Mutations in an antibody Fv designed against antibiotic biosynthesis monooxygenase

The target was antibiotic biosynthesis monooxygenase from Burkholderiaceae.

Target sequence: MKDRFAAVVHLKIKPEKLDRIKALLSDVGDAMSAEKEFVHAWVHHSKDDPTSLVIYEAWSCDIDYFMENLFSKPYRKTYEAEIASALREERNIEVLDYVQSYPGRRES

Starting Fv, numbered sequentially along each chain: VH: EVQLVESGAEVKKPGSSVKVSCKASGYGFNDYALHWVRQAPGQGLEWMGGIIQLYSYMYYAQKFQGRVTITADESTSTAYMELSSLRSEDTAVYYCARLPNYFTPEMDVWGQGTTVTVSS VL: QSALTQPASVSGSLGQSVTISCTGTSSDVEDLDSVSWYQQHPGKAPNLMIYEDKRASGVSNRFSGSKSGNTASLTISGLQAEDEADYYCSSRLGFNNYVFGGGTKLTVL

All structures and binding outcomes described here were predicted computationally rather than measured.

1. Heavy-chain glycine 28 to methionine scored level with the starting design, which remained the parent sequence. In CDR-H1, Gly28 had only grazed target Glu90, whereas methionine lay against target Leu87, Glu89 and Glu90. The added contact brought no evident benefit.

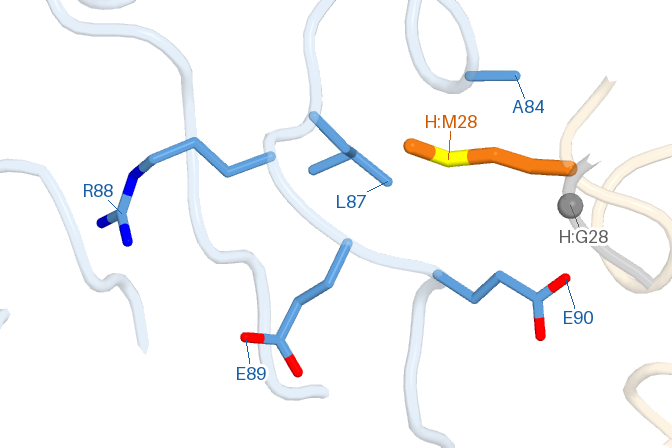
Heavy-chain glycine 28 to methionine near target Leu87, Glu89 and Glu90, with the old residue gray, the new one orange and the target blue. Dashes in these pictures mark polar contacts in a single prediction; the description keeps to bonds found in a majority of the models.

2. Heavy-chain aspartate 31 to isoleucine and isoleucine 52 to valine, with light-chain phenylalanine 95 to proline, scored below the parent sequence. Heavy-chain Asp31 had rested on target Ala84, and the other two residues on target Met67. The variant could not be placed reliably; reduced nonpolar cover of that methionine was one possible cause.

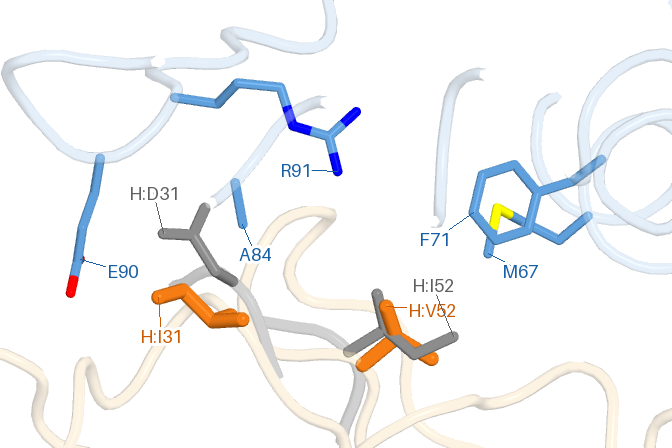
Heavy-chain aspartate 31 to isoleucine and isoleucine 52 to valine, with target Met67, Phe71 and Ala84.

3. Combining heavy-chain serine 56 to asparagine and tyrosine 102 to phenylalanine with light-chain aspartate 31 to asparagine gave a design that scored above the parent sequence and replaced it. In CDR-H3, Phe102 kept tyrosine's contact with target Phe71, adding packing against target Glu80 and a backbone hydrogen bond to target Ser72. Heavy-chain Ile52 also reached target Phe71, while heavy-chain Tyr57 met target Ile63 and hydrogen-bonded to target Asp64. Losing the hydroxyl may have let ring 102 settle better, although the asparagines, neither in steady contact, could have helped indirectly.

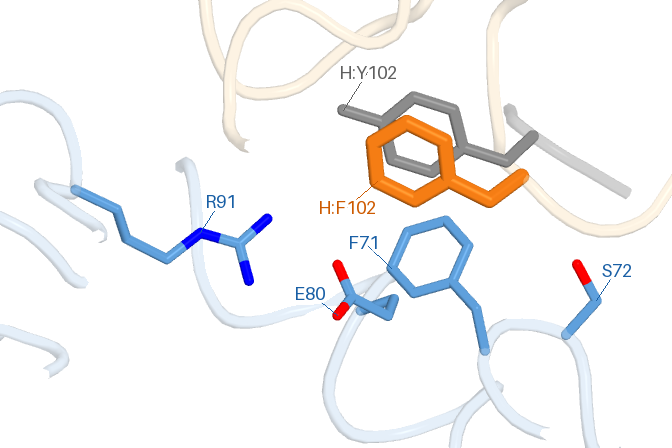
Heavy-chain tyrosine 102 to phenylalanine, with target Phe71, Ser72 and Glu80.

4. Heavy-chain tyrosine 55 to glutamate scored far below the parent sequence. This CDR-H2 ring had sat among target Met67, Phe71 and Ile93, and no dependable complex was predicted without it. A carboxylate was probably costly to bury in so hydrophobic a patch.

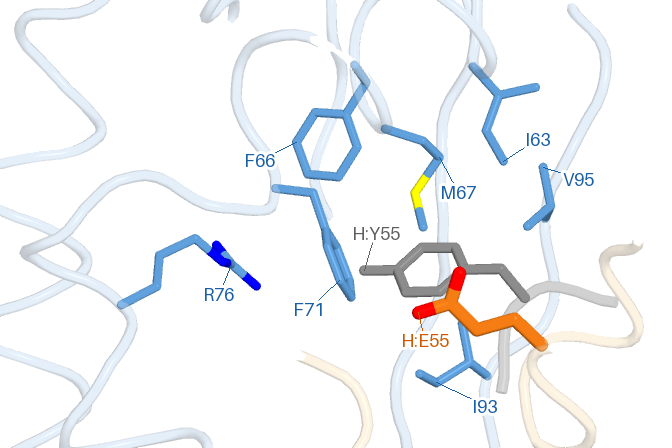
Heavy-chain tyrosine 55 to glutamate, with target Met67, Phe71 and Ile93.

5. With heavy-chain glycine 28 to asparagine, the design scored about the same as the parent sequence and was set aside. Asparagine turned a glancing contact with target Glu90 into packing, but filling this space was again insufficient.

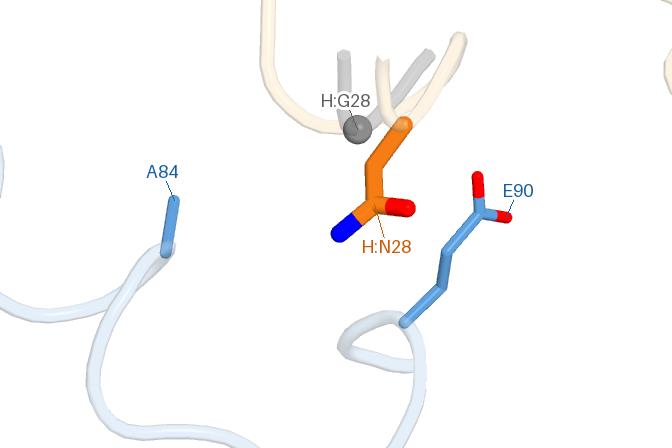
Heavy-chain glycine 28 to asparagine, with target Ala84 and Glu90.

6. Light-chain phenylalanine 95 to arginine scored below the parent sequence. The CDR-L3 ring had lain against target Met67 and Glu68. Arginine hydrogen-bonded to target Asn69 and the Glu68 backbone but left Met67, and heavy-chain Tyr57 lost its contact with target Ile63 and its hydrogen bond to target Asp64. The new polar bonds apparently did not repay these losses.

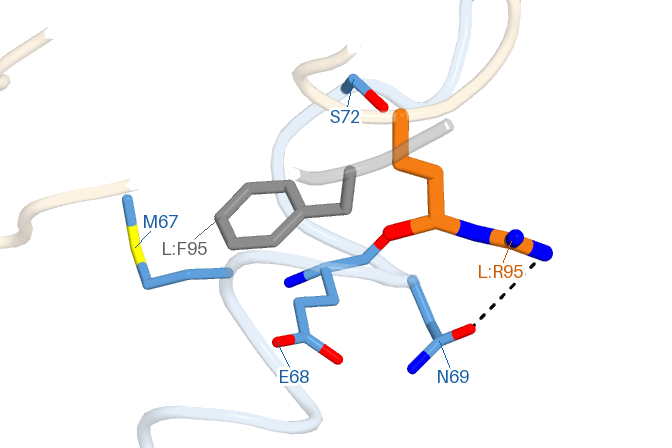
Light-chain phenylalanine 95 to arginine, with target Met67, Glu68 and Asn69.

7. Together, heavy-chain leucine 54 to alanine and tyrosine 57 to isoleucine and light-chain asparagine 96 to lysine scored far below the parent sequence. The leucine had contacted target Arg91 and Ile93, and the tyrosine target Ile63, Asp64 and Met67; the asparagine had merely brushed target Glu68. The variant's placement was uncertain, plausibly because two CDR-H2 packing residues shrank at once.

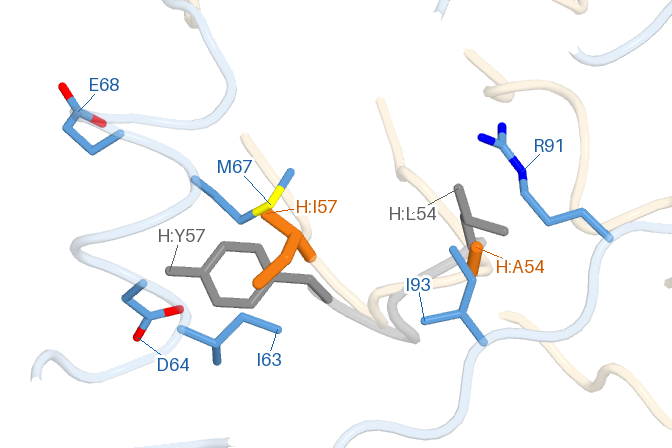
Heavy-chain tyrosine 57 to isoleucine and leucine 54 to alanine, with target Asp64, Met67, Arg91 and Ile93.

8. A variant carrying heavy-chain glycine 28 to alanine, phenylalanine 29 to methionine and tyrosine 57 to histidine scored far below the parent sequence. No credible bound arrangement emerged. Heavy-chain Phe29 had made a backbone hydrogen bond to target Glu90, and its ring may have supported CDR-H1. Histidine may also have been too short to reproduce tyrosine's bond to target Asp64.

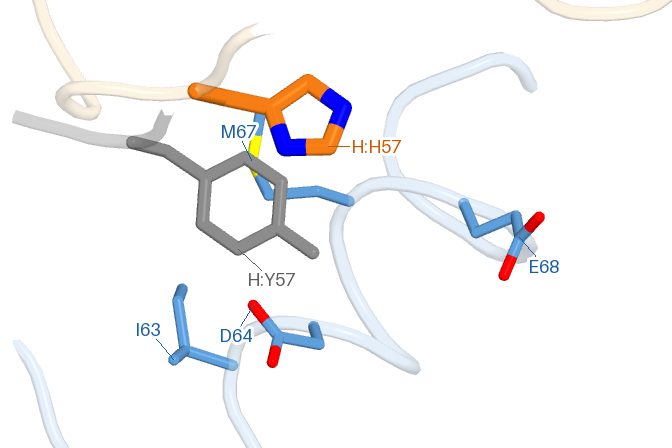
Heavy-chain tyrosine 57 to histidine, with target Ile63, Asp64 and Met67.

9. Heavy-chain glycine 28 to threonine, leucine 34 to isoleucine and isoleucine 52 to valine scored far below the parent sequence. Threonine packed against target Glu90, whose hydrogen bond shifted from heavy-chain Phe29 to Asn30. Valine lost target Phe71 and scarcely reached target Met67. Heavy-chain residue 34 had no stable target contact in either form, so any effect there was presumably indirect.

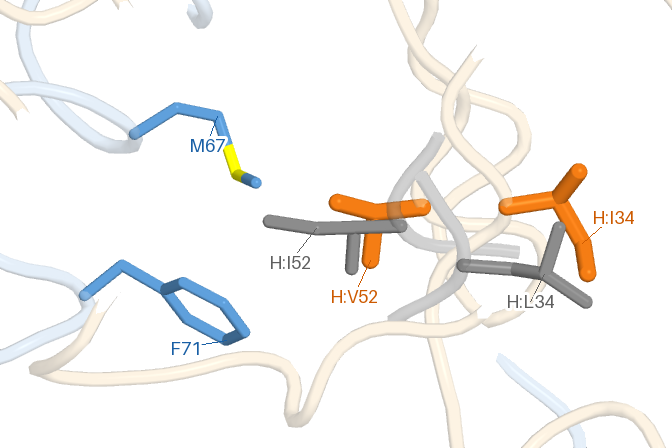
Heavy-chain isoleucine 52 to valine and leucine 34 to isoleucine, with target Met67 and Phe71.

10. With heavy-chain asparagine 30 to arginine, aspartate 31 to isoleucine and tyrosine 55 to proline, the design scored far below the parent sequence. Its complex could not be modelled with confidence. Proline removed the ring covering target Met67, Phe71 and Ile93, while the other mutations made CDR-H1 more positive near target Arg91; either change could have contributed.

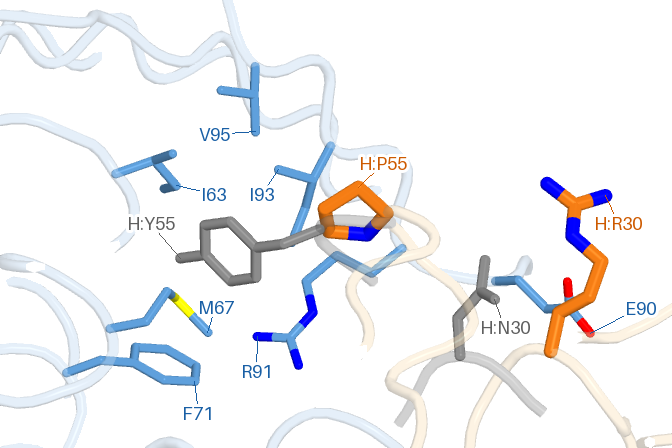
Heavy-chain tyrosine 55 to proline and asparagine 30 to arginine, with target Met67, Phe71, Arg91 and Ile93.

11. Heavy-chain glycine 28 to threonine scored above the parent sequence and was carried forward. Threonine rested against target Glu90, which glycine had hardly reached, while the backbone hydrogen bond from heavy-chain Phe29 disappeared. Methionine and asparagine had also contacted that glutamate without benefit, so contacts alone did not explain the gain. Threonine's branched shape may have favored a better loop conformation.

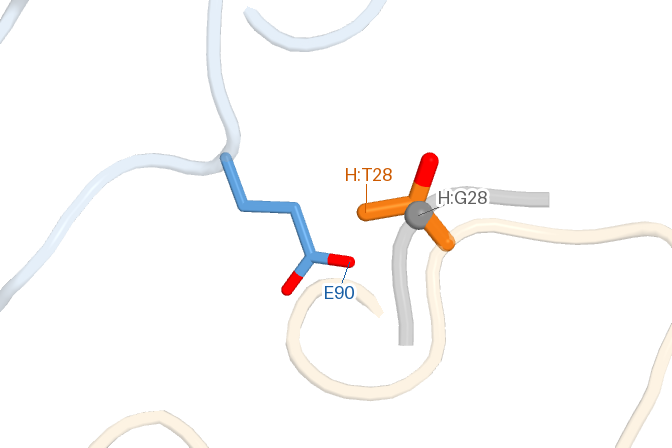
Heavy-chain glycine 28 to threonine, with target Glu90.

12. Heavy-chain tyrosine 32 to histidine and isoleucine 52 to valine, with light-chain glycine 94 to serine, scored above the parent sequence, and all three were kept. Valine preserved the contacts with target Met67 and Phe71, and the other two positions made no consistent contact before or after, leaving the gain unexplained. With heavy-chain Thr28 and Val52 now both accepted, heavy-chain Ile34 became the likeliest liability in trial 9, although the backgrounds differed.

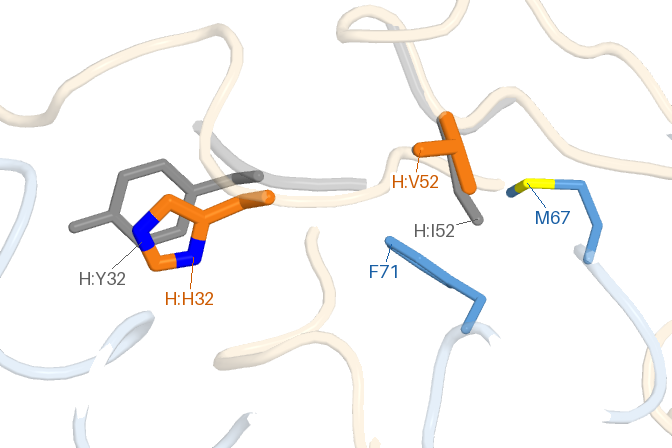
Heavy-chain isoleucine 52 to valine and tyrosine 32 to histidine, with target Met67 and Phe71.

13. The combination of heavy-chain proline 100 to alanine and phenylalanine 102 to tyrosine with light-chain aspartate 33 to glutamate scored far below the parent sequence. Tyrosine retained target Phe71 but lost Glu80 and the backbone bond to Ser72, mirroring trial 3. A salt bridge between heavy-chain Asp31 and target Arg91 also vanished, as did contacts of heavy-chain Val52 with target Phe71 and light-chain Phe95 with target Glu68. The hydroxyl was again suspect, though removing the proline, itself not a steady contact, might have loosened CDR-H3.

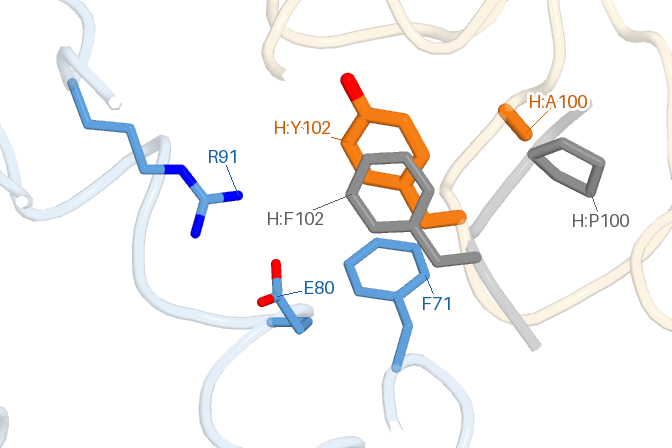
Heavy-chain phenylalanine 102 to tyrosine and proline 100 to alanine, with target Phe71, Glu80 and Arg91.

14. Heavy-chain leucine 54 to serine, tyrosine 55 to phenylalanine and phenylalanine 102 to arginine scored far below the parent sequence. Serine gave up most of leucine's packing against target Arg91 and Ile93, while heavy-chain Phe55 stayed in the hydrophobic patch, exchanging target Phe66 for Ile63. Arginine formed a salt bridge with target Glu80 but approached target Arg76 and Arg91. Repulsion and lost packing may have outweighed the new bridge.

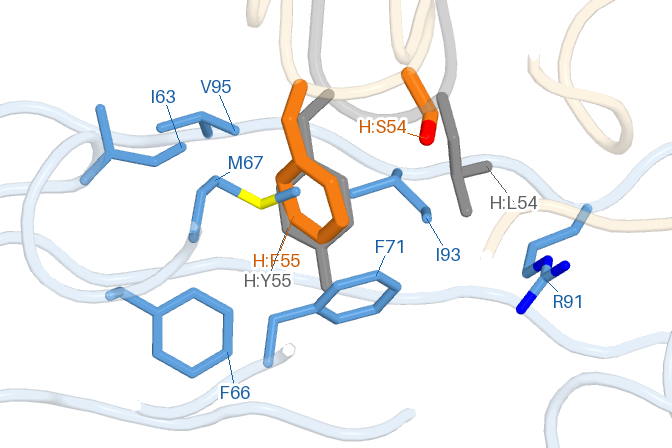
Heavy-chain tyrosine 55 to phenylalanine and leucine 54 to serine, with target Phe66, Met67, Phe71, Arg91 and Ile93.

15. A design with heavy-chain asparagine 30 to proline, tyrosine 57 to phenylalanine and phenylalanine 102 to leucine scored far below the parent sequence. Proline gained packing against target Glu90, but heavy-chain Phe57 lost target Ile63 and, lacking a hydroxyl, the hydrogen bond to target Asp64. Leucine kept only target Phe71, and heavy-chain Tyr55 withdrew from target Phe66 and Val95. No single mutation could be blamed.

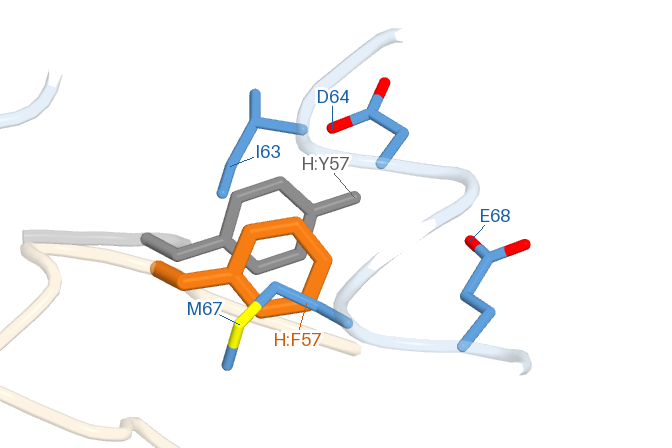
Heavy-chain tyrosine 57 to phenylalanine, with target Ile63, Asp64 and Met67.

The best design came from trial 12, scored far above the start and had a confidently predicted interface. It carried heavy-chain Thr28, His32, Val52, Asn56 and Phe102, and light-chain Asn31 and Ser94.

Final Fv: VH: EVQLVESGAEVKKPGSSVKVSCKASGYTFNDHALHWVRQAPGQGLEWMGGIVQLYNYMYYAQKFQGRVTITADESTSTAYMELSSLRSEDTAVYYCARLPNFFTPEMDVWGQGTTVTVSS VL: QSALTQPASVSGSLGQSVTISCTGTSSDVENLDSVSWYQQHPGKAPNLMIYEDKRASGVSNRFSGSKSGNTASLTISGLQAEDEADYYCSSRLSFNNYVFGGGTKLTVL

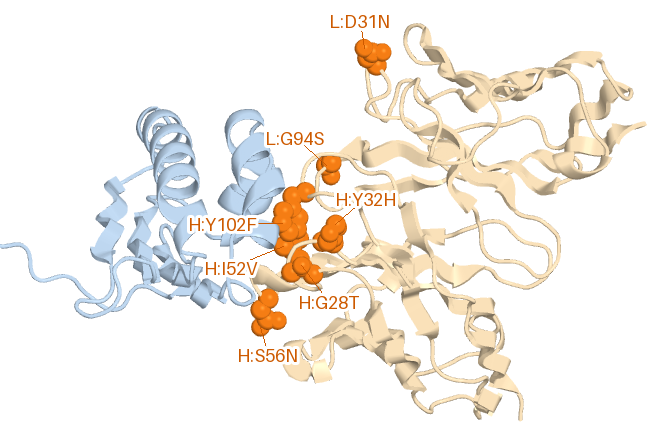
The final complex, with the target pale blue, the binder pale orange and side chains differing from the start as orange spheres.

Overall, the predictions favored nonpolar and aromatic cover of the target surface around Met67, Phe71 and Ile93, supplied by heavy-chain Tyr55, Leu54 and valine or isoleucine at 52, together with light-chain Phe95. They preferred tyrosine at heavy-chain 57, hydrogen-bonded to target Asp64, but phenylalanine at heavy-chain 102, although both preferences rested on combined mutations. Heavy-chain Phe103, never varied, lay against target Ser72, Arg76, Lys77 and Glu80. In CDR-H1, Thr28 was favored beside target Glu90, and Asp31 paired with target Arg91.

The predictions argued most directly against replacing the rings at heavy-chain 55 or light-chain 95 with charged residues. Less directly, they disfavored shrinking heavy-chain Leu54 or Tyr57, altering heavy-chain Leu34, and placing a positive charge near target Arg76 and Arg91.